Side-chain changes in a minibinder for DnaJ homolog subfamily C member 24

The target is DnaJ homolog subfamily C member 24.

Target sequence: MMAFEQIPKKDWYSILGADPSASVSDLKQKYQKLVLMYHPDKQSADVPAGTVEECIQKFIEIDQAWKILGNEETKREYDLQRREDDLRNMGPVDAQVYLEEMCWNEEDHSFSLSCRCGGKYSVSKDEAEDVTLISCDTCSLIIELLHSG

Starting binder sequence: DDDSEEELEELIAQYAQIIIILKEIIEDFEEDDDDDDEYLEKLKELYKKYKKKFEKLIEKLIS

The predicted pose of the binder on its target:
């Protein structure tokens, strides 16, 4: 970690001008268009004042974005990190619980735990192994789901 | 002038970065098999233009 400055987090979807729900095929089209559009060769025979450095910055950003979003595995990891960051920014973690401490609901195939506000935390069985944070359905509290192993 | 030479050296470094990035992009598309051959050809032409500009800047620096 940096000792005194944090590296700004880039929104790679915004750099490609794409919606986060875009498919990899759509992201590829955006990337290819940008590589050809922001190039100094496309604008004029003469290099405008201050534009070469700006185009180089765009090339670097576009390439970095594609290295993350153009591979399904790296895109998945990036999207998961964004979701975790969003949840951690919503509020403090109220408790850490193991899945065994939650109540099983056979009809919904889900695990639940009562929130101290009167609402509840819930997660489906199918999602339980992928989820680290669960938000209350009524208030802004969040719990951390701990996994054994 | 020292300022003019520093600006030339910075520009040379910037073109080198573009050349490296374009080479990586071209290699990635050549590896993928589902290539758009027309797009790949445009990339290679662009790479050659930047390489040519880079070489001219190097000649200017060492002249």
């Amino acid at each position: 970690m940096m000792a005194f400055e944090q590296i700004p987090k880039k929104d790679w979807y915004s750099i490609l001008g794409a919606d986060p729900s875009a498919s990899v095929s759509d992201l590829k089209q955006k990337y290819q268009k940008l590589v050809l559009m922001y190039h100094p060769d496309k604008q004029s025979a003469d290099v405008p004042a201050g534009t070469v450095e700006e185009c180089i910055q765009k090339f670097i950003e576009i390439d970095q974005a594609w290295k993350i979003l153009g591979n399904e595995e790296t895109k998945r990891e990036y999207d998961l990190q964004r979701r975790e960051d969003d949840l951690r920014n919503m509020g403090p973690v109220d408790a850490q619980v193991y899945l065994e401490e939650m109540c099983w609901n056979e009809e919904d195939h889900s695990f639940s735990l009562s929130c101290r506000c009167g609402g509840k935390y819930s997660v489906s069985k199918d999602e339980a192994e992928d989820v680290t944070l669960i938000s209350c359905d009524t208030c802004s509290l969040i719990i951390e789901l701990l996994h054994s192993g | 002038d020292d300022d003019s030479e520093e600006e030339l050296e910075e520009l040379i470094a910037q073109y080198a970065q573009i050349i490296i990035i374009l080479k990586e992009i071209i290699e990635d598309f050549e590896e993928d098999d589902d290539d758009d051959d027309e797009y790949l050809e445009k990339l290679k032409e662009l790479y050659k233009k930047y390489k040519k500009k880079f070489e001219k800047l190097i000649e200017k620096l060492i002249s």

All structures and binding effects described here are predicted by computation, and none is measured in a laboratory.

1. The first candidate introduces p.Phe29Leu into helix 1 of the starting binder, which has no reliable modelled placement on the target. Predicted affinity is essentially unchanged, and Leu29 finds no lasting contact. The starting binder remains the template, the best design so far, on which each candidate is built and judged.

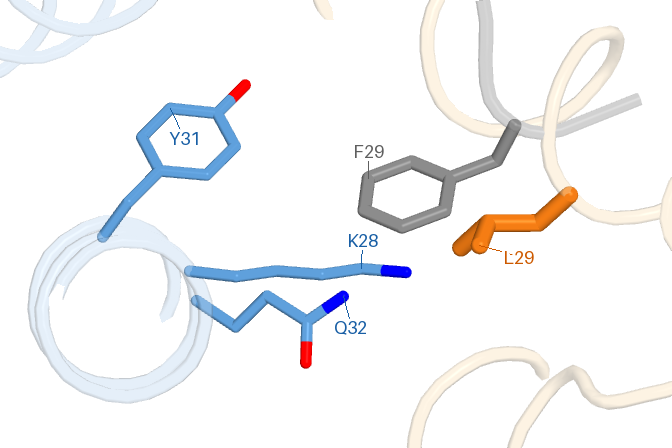
The p.Phe29Leu change near target Lys28, Tyr31 and Gln32, with the old side chain in gray, the new in orange and target residues in blue. Dashes in these pictures mark polar contacts in a single prediction; some don't hold up in repeat predictions, and the text doesn't count them.

2. The change p.Tyr39Phe removes a hydroxyl from helix 2, where the old residue has no dependable contacts. This candidate is a better predicted binder and becomes the template. Phe39 rests against target Gln32, Val35 and Leu36, a largely nonpolar helical patch where burying a hydroxyl would probably be costly.

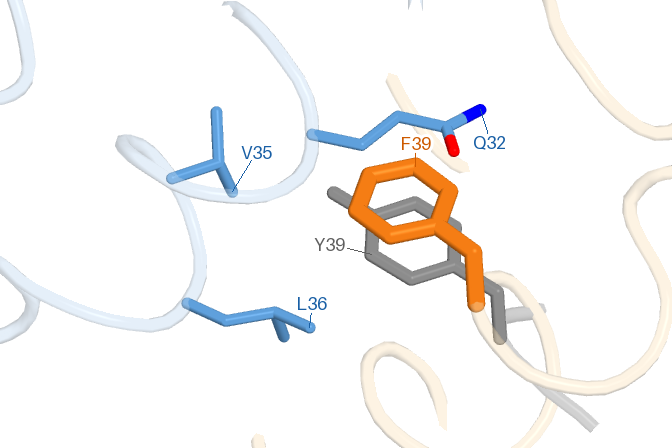
The p.Tyr39Phe change beside target Gln32, Val35 and Leu36.

3. In p.Gln14Tyr/p.Leu43Phe, aromatic rings replace a glutamine lying against target Ile56 and a leucine that grazes target Val35 and Leu36. Predicted affinity falls, and the pair is dropped. The binder no longer has a well-defined placement, so contacts cannot show which change is responsible.

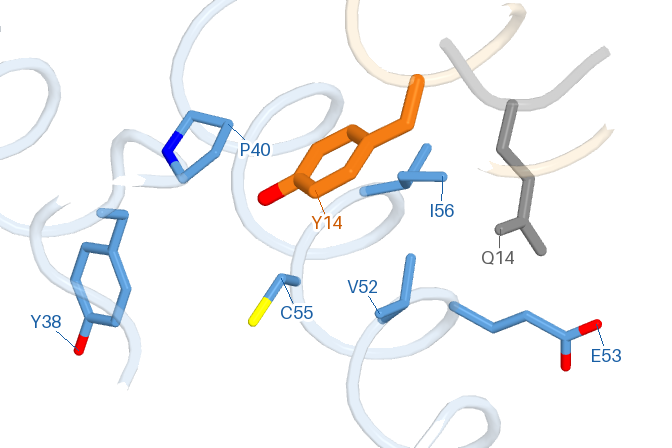
The p.Gln14Tyr change with target Tyr38, Pro40, Val52, Glu53, Cys55 and Ile56.

4. Next, p.Phe39His alters the ring that meets target Gln32, Val35 and Leu36. The modelled interface deteriorates sharply, and the template keeps Phe39. As with tyrosine here, the binding arrangement is uncertain, which suggests that this patch tolerates polar rings poorly.

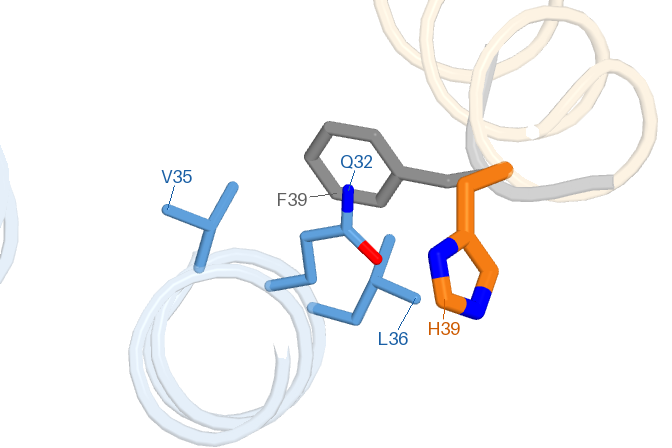
The p.Phe39His variant overlaid on the template's pose, beside target Gln32, Val35 and Leu36.

5. The candidate p.Gln17Ile/p.Leu46Met replaces a glutamine that brushes target Ile56 and Ile60, and a leucine that contacts target His39. The pair is predicted to be helpful and is retained. Ile17 packs against Ile56, while Met46 reaches target Leu36, Tyr38, His39 and Phe59. Binder Tyr50 also gains a hydrogen bond to the Tyr38 backbone. Fuller nonpolar packing, aided by methionine's flexible reach, may explain the gain, though neither change is tested alone.

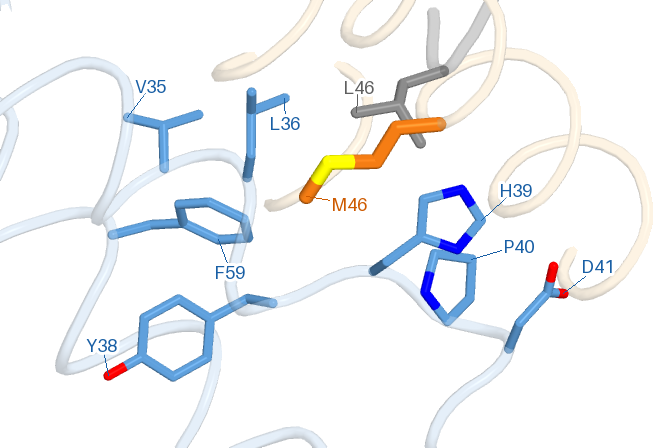
The p.Leu46Met change among target Val35, Leu36, Tyr38, His39 and Phe59.

6. The changes p.Gln14Tyr/p.Phe29Trp/p.Lys53Arg come together. In the template, Gln14 touches target Val52, Glu53 and Ile56; Phe29 touches target Lys28, Tyr31 and Gln32; and Lys53 touches target Pro40. The modelled interface improves, and all three are carried forward. Tyr14 covers Val52, Cys55 and Ile56 and hydrogen-bonds to target Gln43, while the larger Trp29 also reaches target Trp66. Arg53 adds a hydrogen bond to the Pro40 backbone and a salt bridge with target Asp41. Any of these could contribute. Tyr14's presence here casts suspicion on Phe43 in candidate 3, although the backgrounds differ.

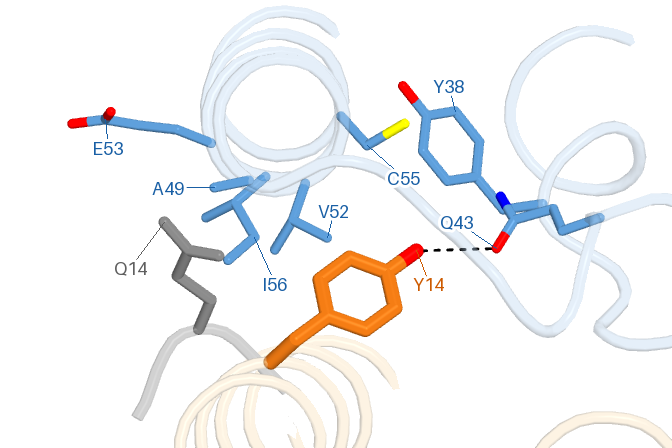
The p.Gln14Tyr change with target Gln43, Val52, Glu53, Cys55 and Ile56.

7. With p.Met46Ser, a small polar residue replaces the methionine now lying against target Leu36, Tyr38 and His39. The result is a much poorer predicted binder, and Met46 stays. Ser46 hydrogen-bonds to His39 but reaches neither of the other two. One polar bond apparently cannot compensate for the lost nonpolar bulk.

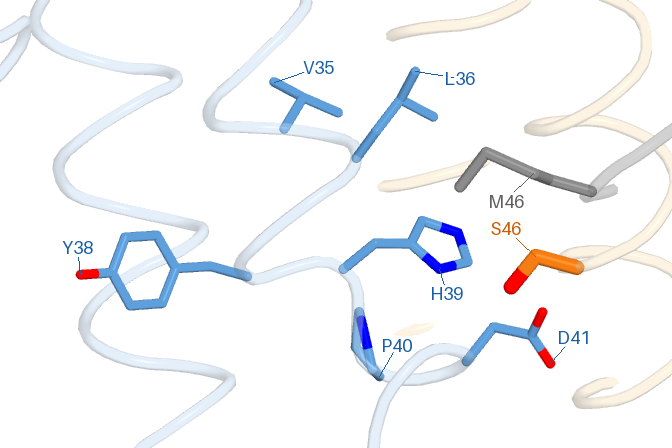
The p.Met46Ser change beside target Leu36, Tyr38 and His39.

8. The change p.Tyr50Phe concerns a helix 2 ring that sits on target Tyr38 and Pro40 and hydrogen-bonds to the Tyr38 backbone. Predicted affinity rises, giving a new template. Phe50 keeps both packing partners without the bond, and binder Met46 trades Tyr38 for target Val35. The hydrogen bond may not have repaid the cost of removing water from the hydroxyl.

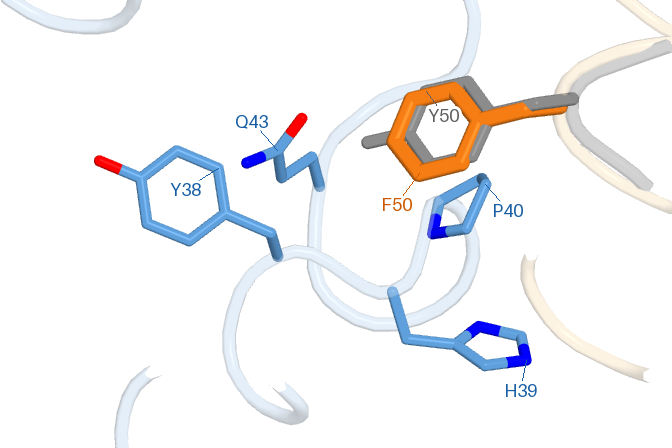
The p.Tyr50Phe change with target Tyr38, His39, Pro40 and Gln43.

9. In helix 1, p.Glu10Ile replaces a glutamate that only skims target Val52. The change is predicted to be harmless but brings no gain, and is not kept. Ile10 does pack against target Ala49 and Val52, but these contacts may be too peripheral to matter.

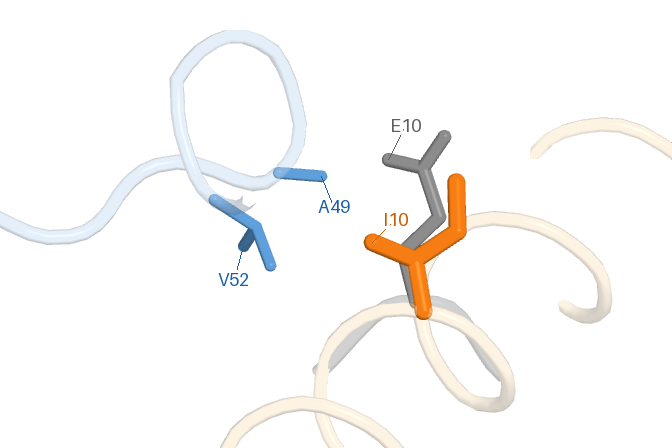
The p.Glu10Ile change beside target Ala49 and Val52.

10. The change p.Lys42Glu reverses the charge of a binder residue resting on target Leu36. Predicted affinity holds steady, and the template is unaltered. Glu42 keeps the same contact, which probably depends on the side chain's hydrocarbon stem more than on its charged tip.

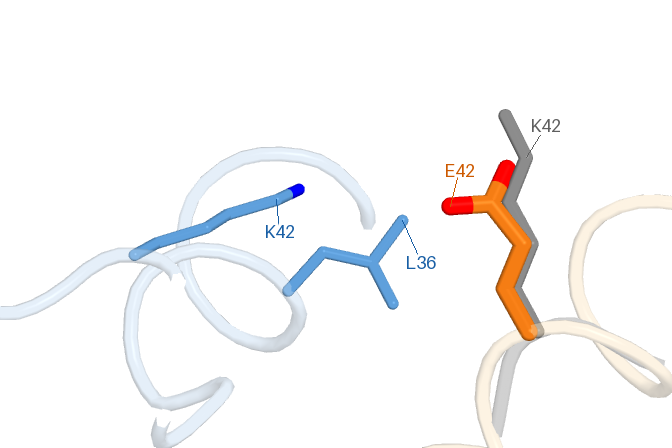
The binder's p.Lys42Glu change near target Leu36 and the target's own Lys42.

11. The next candidate is p.Glu24His/p.Phe39Met/p.Lys42Arg/p.Leu57Phe. Glu24 forms a salt bridge with target Lys67 while lying near the like-charged target Asp63. Phe39 contacts target Tyr31, Gln32, Val35 and Leu36, binder Lys42 meets Leu36, and Leu57 has no stable partner. The combination is expected to hurt considerably and is discarded. The binder shifts, and Met39 retains only Gln32 and Leu36. Arg42 still meets Leu36 but approaches the target's positive Lys42, while His24 and Phe57 make no lasting contacts. Losing the ring at 39 is a plausible cause, though it is not isolated.

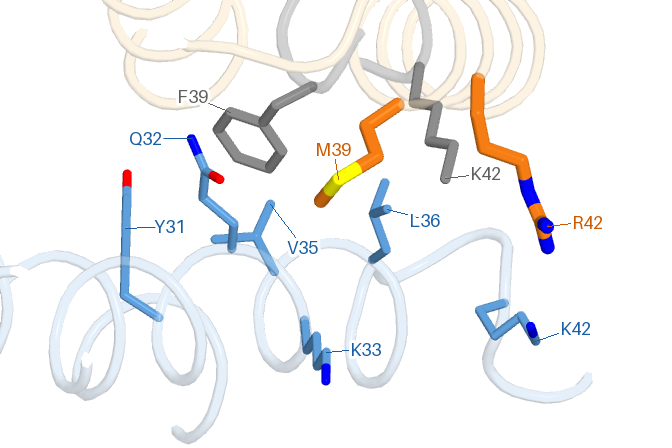
The p.Phe39Met/p.Lys42Arg changes with target Tyr31, Gln32, Val35, Leu36 and Lys42.

12. Near the start of helix 1, p.Glu7Tyr replaces a residue with no persistent target contact. The candidate is neither a better nor a poorer predicted binder and is set aside. Tyr7 lies along target Asp46, Val47 and Pro48 and hydrogen-bonds to the Val47 backbone. These additions may count for little because such a loop can be mobile and exposed.

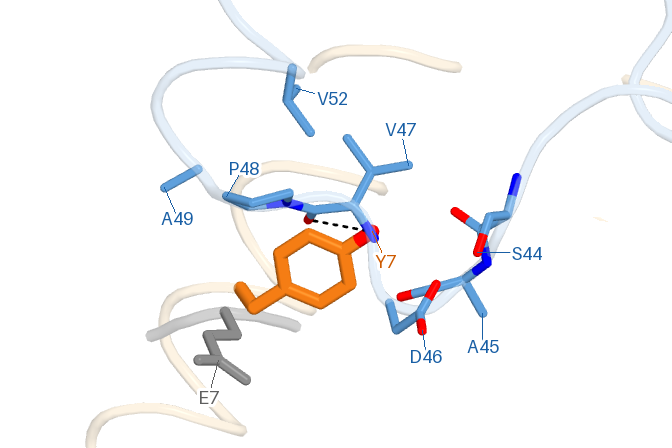
The p.Glu7Tyr change beside target Asp46, Val47 and Pro48.

13. The change p.Leu43Gly removes a side chain that makes only glancing contact with target Val35 and Leu36. Predicted affinity falls steeply, so Leu43 stays. Gly43 scarcely reaches Leu36, and the binder moves, with its Ile25 leaving target Phe59 and Asp63 and its Trp29 leaving target Lys28. The small direct contact does not explain so large an effect. Leucine may brace the binder's helices, which glycine tends to destabilize.

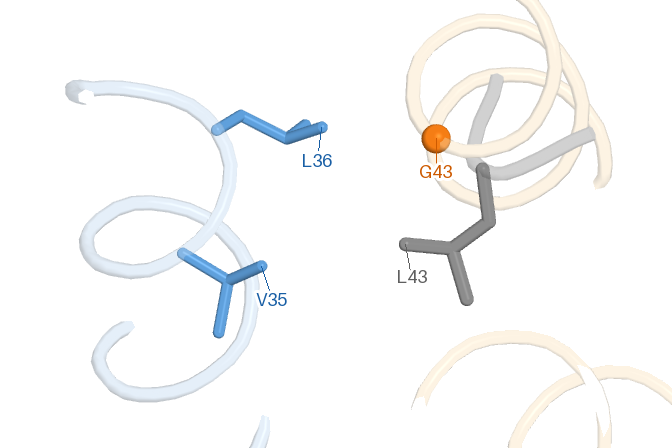
The p.Leu43Gly change beside target Val35 and Leu36.

14. In p.Phe39Ile/p.Phe50Met, aliphatic side chains replace two rings, the first on target Tyr31, Gln32, Val35 and Leu36, the second on target Tyr38 and Pro40. The pair is predicted to be very harmful and is rejected. No credible docked arrangement remains. Hydrophobicity alone seems insufficient at one or both positions, where ring shape may also matter.

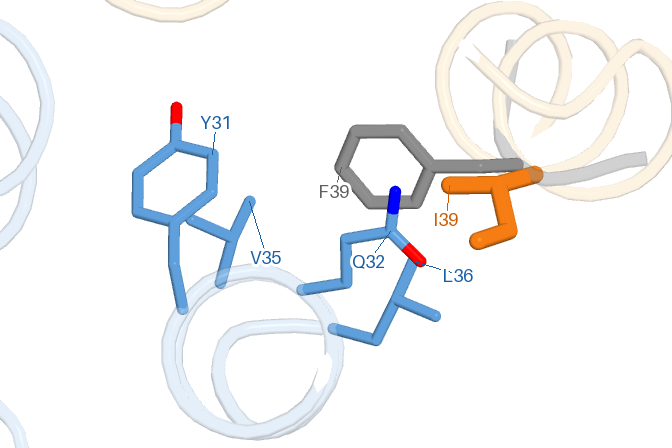
The p.Phe39Ile change, with the variant overlaid on the template's pose, beside target Tyr31, Gln32, Val35 and Leu36.

15. The candidate p.Leu22Phe/p.Lys42His/p.Lys49Leu/p.Arg53Phe alters both helices. Binder Leu22 lightly touches target Phe59, and binder Lys42 meets target Leu36. Lys49 rests on target His39, Arg53 packs against target Pro40 and bonds to its backbone, and both form salt bridges with target Asp41. The modelled interface deteriorates markedly, and the template stands. Phe22 packs against Phe59 and His42 keeps Leu36, but Leu49 and Phe53 contact only Pro40. Losing both positive partners of Asp41 may be the main cost, although the four effects cannot be separated.

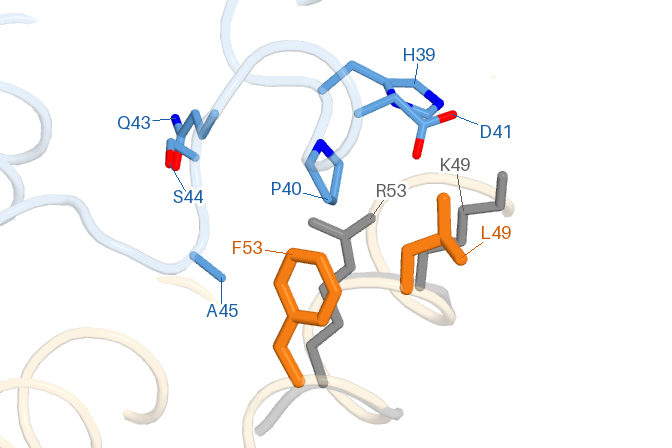
The p.Arg53Phe/p.Lys49Leu changes near target His39, Pro40 and Asp41.

16. In p.Glu7Tyr/p.Ile18Met/p.Glu24Lys/p.Glu45Asp, the outgoing Glu7 has no regular partner, and Ile18 contacts target Phe59. Glu24 lies by target Asp63 and Lys67, and Glu45 touches and hydrogen-bonds to target His39. The set is expected to help and is adopted. Tyr7 bonds to the backbone of target Val47 and meets target Ala49, while Met18 spans target Tyr38 and Phe59. Lys24 loses both the Asp63 repulsion and the Lys67 salt bridge. Asp45 keeps the His39 bond despite lying near the negative target Asp41, which no longer pairs with binder Arg53. Since Tyr7 alone made little difference, the wider reach of Met18 is a plausible but unproven contributor.

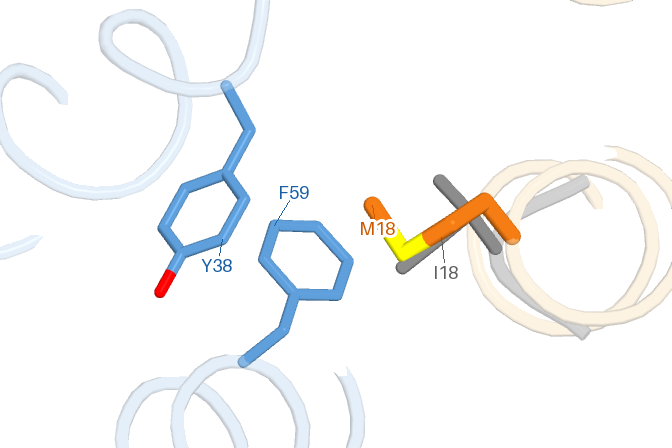
The p.Ile18Met change beside target Tyr38 and Phe59.

Candidate 16 is the best design overall, a far better predicted binder than the start, with a confidently modelled interface.

Final binder sequence: DDDSEEYLEELIAYYAIMIIILKKIIEDWEEDDDDDDEFLEKLKDMYKKFKKRFEKLIEKLIS

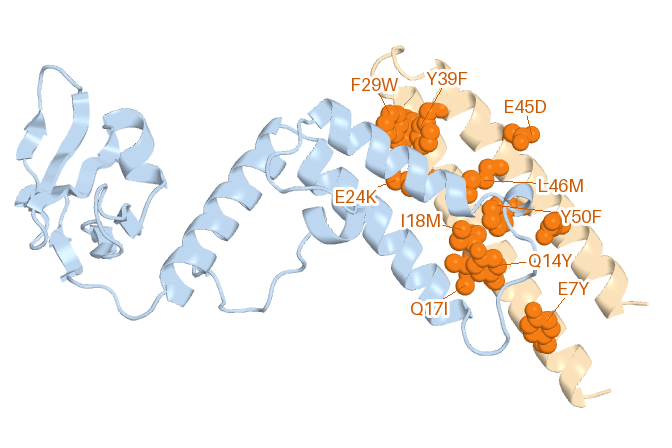
The final complex, with the target in pale blue, the binder in pale orange and side chains that differ from the start as orange spheres.

The predictions favor a nonpolar core centred on helix 2 of the binder. The best-supported choices are phenylalanine at 39 against target Tyr31, Gln32, Val35 and Leu36, a long hydrophobic residue such as methionine at 46 reaching target Leu36, Tyr38, His39 and Phe59, and phenylalanine at 50 on target Tyr38 and Pro40. Leu43 appears to support this core.

Helix 1 extends the modelled interface, with Tyr14 and Ile17 at target Ile56, Met18, Ile21, Leu22 and Ile25 around target Phe59, and Trp29 at target Tyr31 and Trp66. At the margin, positive residues seem to suit binder positions 49 and 53, which finally pair with target Asp41 and Asp46, respectively. The evidence for these choices is less direct, coming from combined changes or contacts alone.

The predictions disfavor polar rings at 39, a small polar residue at 46 and glycine at 43. They also caution against replacing both core phenylalanines with aliphatic residues or removing both positive charges at 49 and 53. Extra contacts at 7 or 10, or a charge reversal at 42, offer little predicted benefit on their own.